Designing a minibinder against a DnaD domain-containing protein

The target is a DnaD domain-containing protein from Bacillota, possibly just one domain of it.

Target sequence: MKNKIYNEPYFDRIGWILENIEKSQLTSIEALVVLQLEHMQKNKIPFDLDVLARRCKVDVELIDLILESLRAKDYLCIEVQTSTIVYDLEGLFDHPETLATTDEEVFRIFEQEFGRPLSSTEIDKLIDWLKNAGAQFCIHALREAVMYRKLSFGYIDKVLSQWLKSGVTLEQLNEGRRNDDAND

Starting binder, 63 residues: MNEEELLRGMAELEIPMGIWLGEAKEAIRRGKSMRRILELYNIMMEFYEEWMVLKRQLDRLRS

The target's site includes helix residues L49, D64, L67 and R71, loop residue D48, and strands running from I78 to I85 with a turn at T82 and S83. The binder faces it with two helices and their connecting loop. All structures and binding outcomes here are computed rather than measured. Each variant is compared with its parent, the best design so far. Mutated positions always belong to the binder.

1. Q: What happens with K to E at position 25 and L to E at position 38?

A: The variant is predicted to bind worse, and the starting design remains the parent. Binder K25 lay against target V80, and binder L38 against target F47 and L49. Both mutations put acids beside nonpolar groups, but the variant has no reliable pose to show which matters.

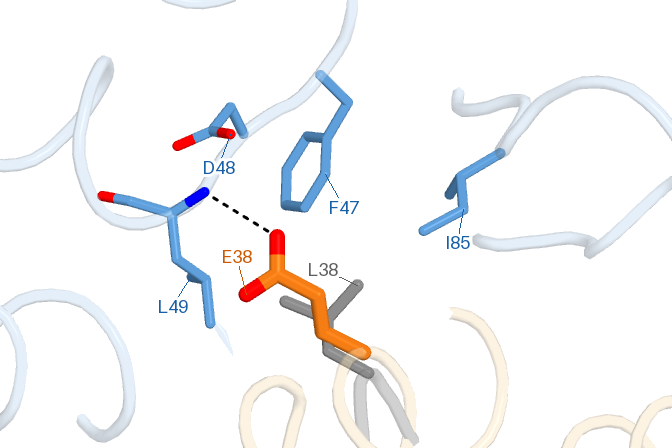
L to E at position 38 near target F47, D48 and L49, with the old side chain gray, the new one orange and target residues blue. In every panel, a dashed line is a polar contact in that particular model; the text goes by what most predictions agree on, which may be fewer bonds.

2. Q: How about L to S at position 21 with K to F at position 32?

A: The predicted effect is strongly negative. In the binder's first helix, L21 covered target V80 and Q81, while loop residue K32 made a backbone hydrogen bond with target R71. Serine offers less nonpolar surface, a plausible cost, though the new complex is too uncertain to interpret.

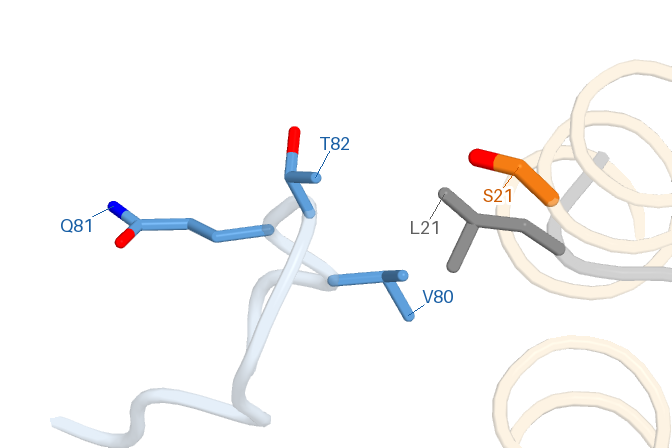
L to S at position 21, beside target V80, Q81 and T82.

3. Q: Suppose L to E at position 38 is paired with M to H at position 44?

A: This variant is predicted to bind much better and becomes the parent. In the second helix, E38 gives up leucine's contact with target F47 but still touches L49 and hydrogen-bonds to its backbone, despite the nearby negative charge of target D48. H44 keeps methionine's contact with target T82 and adds a hydrogen bond to its backbone. Binder Y41 also bonds to that backbone, and binder A24 meets target V80. Satisfying exposed backbone groups may explain the gain. E38 appeared in variant 1 too, so its partner mutation evidently matters.

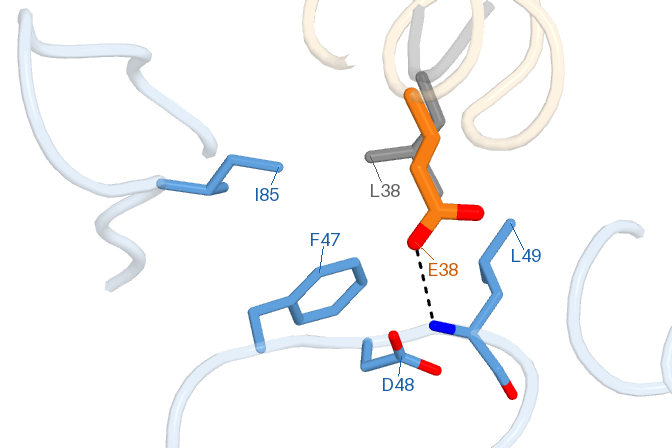
L to E at position 38, with target F47, D48, L49 and I85.

4. Q: What follows from Y to M at position 41 and Y to L at position 48?

A: The pair is computed to be highly unfavorable. M41 still touches target V80, T84 and I85, but loses tyrosine's hydrogen bonds to the backbone of Q81, T82 and T84. Binder L48 retains target S83 but not T82, and binder H44 stops resting against T82. The aromatic residues may hold this turn in place.

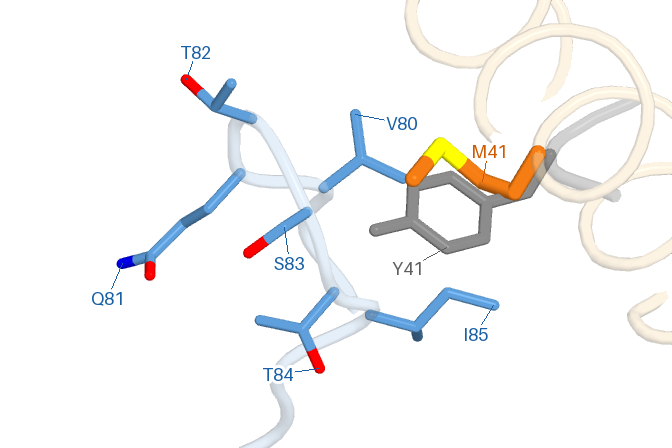
Y to M at position 41, against target V80 through I85.

5. Q: What do M to A at position 34 and R to S at position 35 do?

A: The predicted effect is positive, and both mutations are carried forward. Binder M34 reached target F47, L49, L67, I78 and I85, whereas A34 touches only L67. S35 gives up arginine's salt bridge to target E61, keeps the backbone hydrogen bond with D64 and adds a side-chain bond to it. Binder I37 now meets target I78, and binder E38 meets I85 and escapes the close repulsion from D48. Smaller side chains may let the helix settle more comfortably.

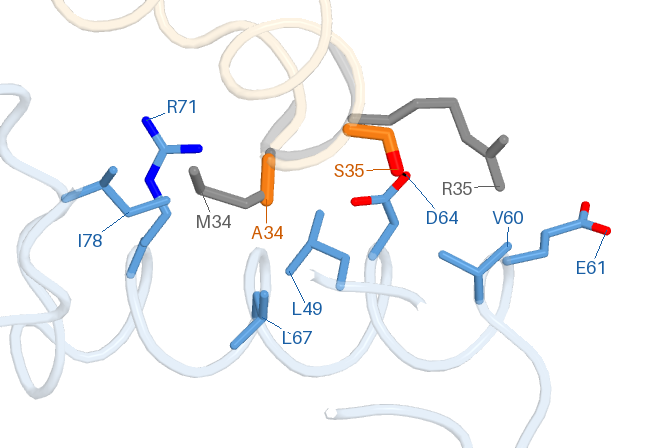
M to A at position 34 and R to S at position 35, near target E61, D64 and L67.

6. Q: And S to R at position 35 with I to F at position 37?

A: Predicted binding is much worse, so variant 5 stays the parent. R35 regains target E61 but loses serine's side-chain bond to D64. F37 touches target R71 as well as I78. Binder E38 leaves target I85 and again approaches the charge of D48, while binder M45 loses target S83. The added bulk may displace the helix.

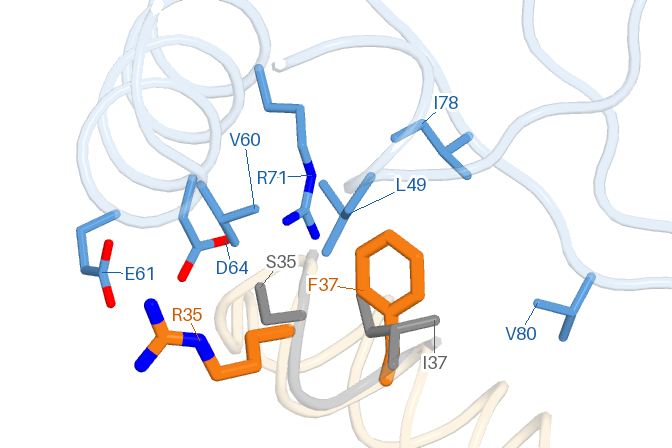
S to R at position 35 and I to F at position 37, near target E61, D64, R71 and I78.

7. Q: Where do G to S at position 31 and I to D at position 37 lead?

A: They are computed to be very unfavorable, and no dependable pose emerges. Binder G31, in the loop, only grazed target R71, while I37 rested on target I78. A charge against that nonpolar side chain could be costly, as could losing glycine's flexibility.

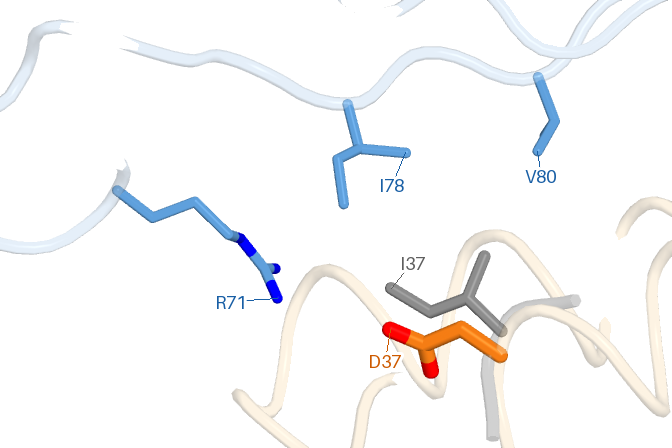
I to D at position 37, laid onto the parent's pose beside target R71, I78 and V80.

8. Q: What if S to R at position 35 accompanies E to M at position 38?

A: The variant is predicted to bind worse. R35 touches target L49 but lacks serine's bond to D64. M38 cannot make glutamate's hydrogen bond to the L49 backbone and only brushes the surrounding hydrophobic residues. Binder Y41 also loses its bond to target T82. The lost hydrogen bonds may outweigh the extra nonpolar surface.

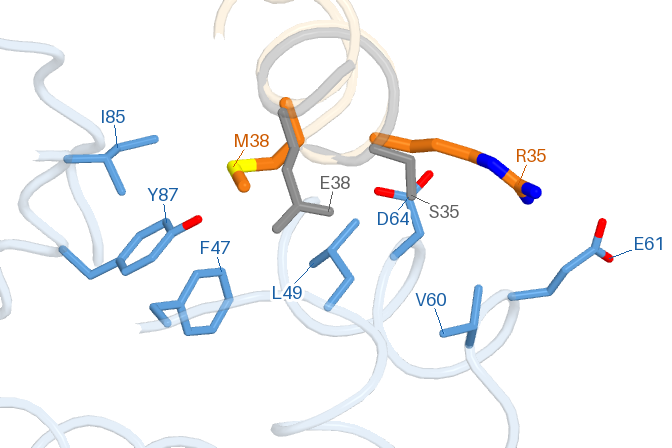
E to M at position 38 and S to R at position 35, near target F47, L49, D64 and I85.

9. Q: How does A to R at position 24 fare alongside I to N at position 37?

A: The predicted effect is sharply negative, with the binder's placement left uncertain. A24 and I37 touched target V80 and I78, respectively. Both mutations bring polar groups to this nonpolar strip, which probably suits it poorly.

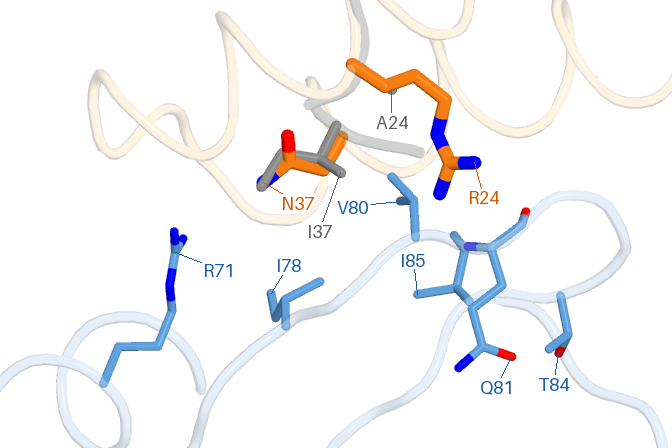
A to R at position 24 and I to N at position 37, laid onto the parent's pose near target I78 and V80.

10. Q: What comes of A to L at position 34 and Y to M at position 48?

A: The variant is predicted to bind far worse and has no trustworthy pose. Binder A34 sat against target L67, and Y48 covered target T82 and S83. Leucine may crowd the first spot, or the ring may be missed at the second.

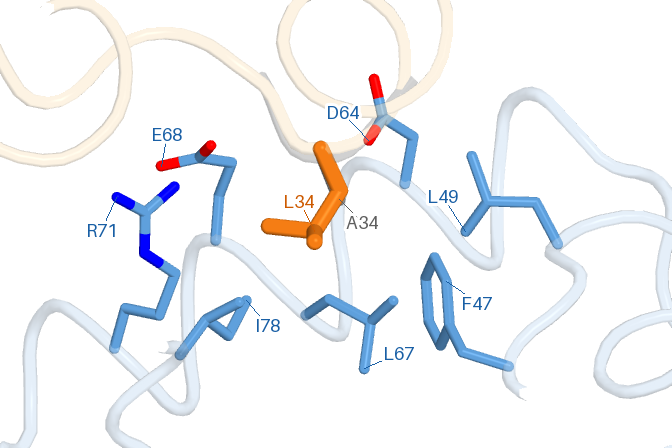
A to L at position 34, near target L49, D64, L67 and I78.

11. Q: Now take S to R at position 35 with M to L at position 45. What changes?

A: This combination is computed to be unfavorable. R35 keeps only the backbone bond with target D64, and L45 loses methionine's contact with target S83. Binder E38 again trades target I85 for proximity to D48's charge. Every return to arginine has lowered predicted binding, which suggests a preference for serine, although a second mutation was always present.

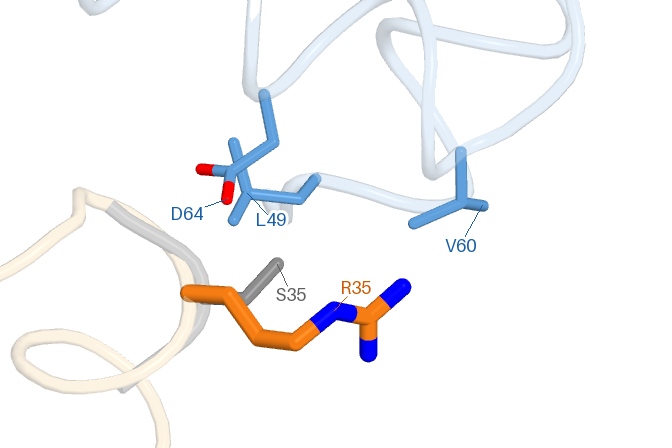
S to R at position 35, with target L49, V60 and D64.

12. Q: What about I to L at position 28 and K to I at position 32?

A: The predicted effect is heavily negative. Binder I28 spanned target I78, E79 and V80, but L28 reaches only I78. I32 loses the backbone bond with target R71. Binder L21 and A24 come off target V80, and A34 off L67. Even an isomer swap may alter the fit, though the loop mutation could equally be responsible.

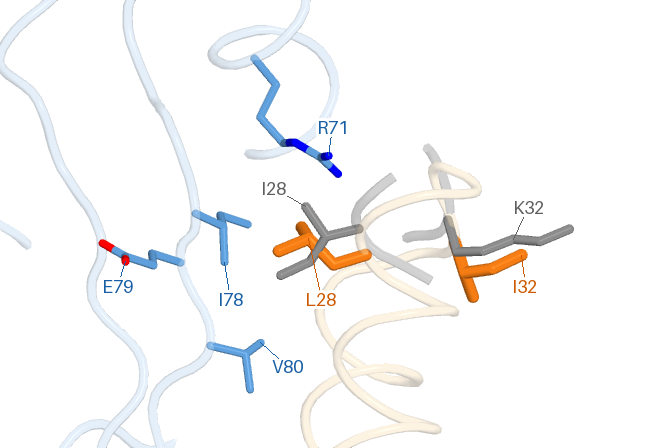
I to L at position 28 and K to I at position 32, beside target R71 and I78 through V80.

13. Q: What is the result of I to Y at position 28 with S to N at position 35?

A: Much worse binding is predicted, without a convincing pose. Tyrosine may be too large for I28's place on the target strand, and asparagine may not reproduce serine's bond to target D64.

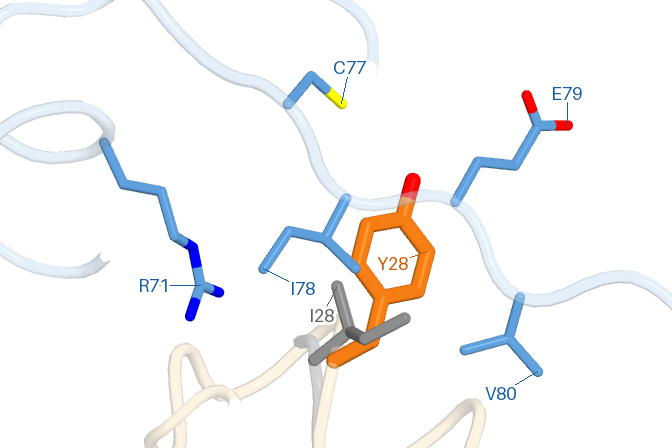
I to Y at position 28, near target R71 and C77 through V80.

14. Q: And K to R at position 25 together with A to L at position 34?

A: The pair is computed to be strongly unfavorable, and the pose is unresolved. Arginine preserves the charge of K25, which touched target V80, so suspicion falls on L34, shared with variant 10. The longer methionine once fitted beside target L67, so leucine's branched shape may matter more than its size.

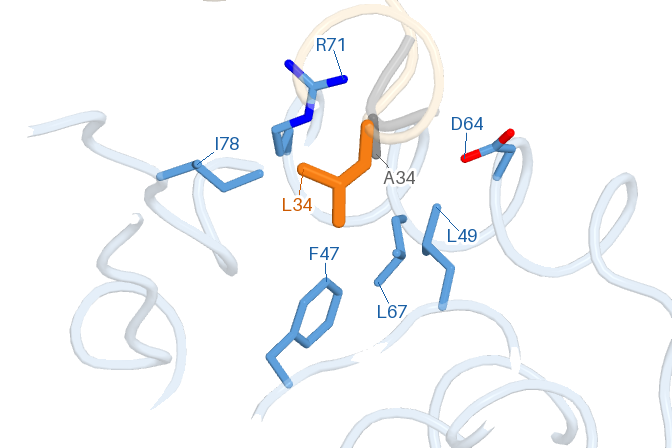
A to L at position 34, with target F47, L49, L67 and I78.

15. Q: What happens with A to S at position 24 and Y to F at position 41?

A: The predicted effect is roughly neutral, and the parent is retained. S24 makes only faint contact with target V80. F41 loses tyrosine's hydrogen bonds to the target backbone but keeps V80, T84 and I85 and adds S83. Those bonds, also lost in variant 4, therefore seem dispensable when the ring remains.

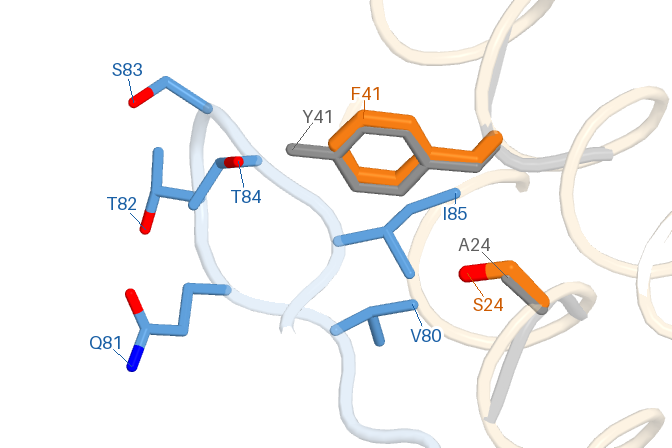
Y to F at position 41 and A to S at position 24, against target V80 through I85.

The best design is variant 5, which has a confidently modelled interface and is predicted to bind far better than the start. It carries M to A at position 34, R to S at position 35, L to E at position 38 and M to H at position 44.

Final sequence: MNEEELLRGMAELEIPMGIWLGEAKEAIRRGKSASRIEELYNIHMEFYEEWMVLKRQLDRLRS

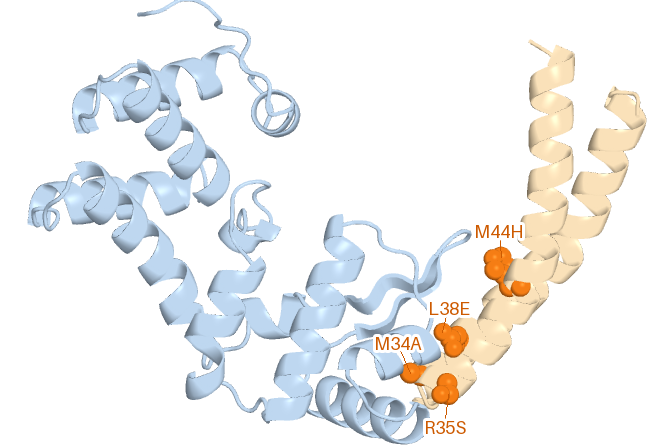
The final complex, with the target pale blue, the binder pale orange and side chains that differ from the start as orange spheres.

What does this target want? Since the mutations came in pairs, each preference is an inference. The predictions favor nonpolar cover for target I78 and V80, supplied by binder L21, I28, I37 and a small residue at 24, with K25 alongside and K32's backbone bonding to target R71. Beside target L67 and D64, they favor alanine at 34 and a short hydrogen-bond donor, serine, at 35. Binder E38 and H44 suit the target backbone at L49 and T82. Around the target's turn, the preference is for an aromatic ring at binder position 41, supported by M45 and Y48.

The predictions argue against polar or bulky replacements at binder position 37, reshaping I28 or the adjoining loop, leucine at 34, arginine at 35, and removing both aromatic rings at 41 and 48.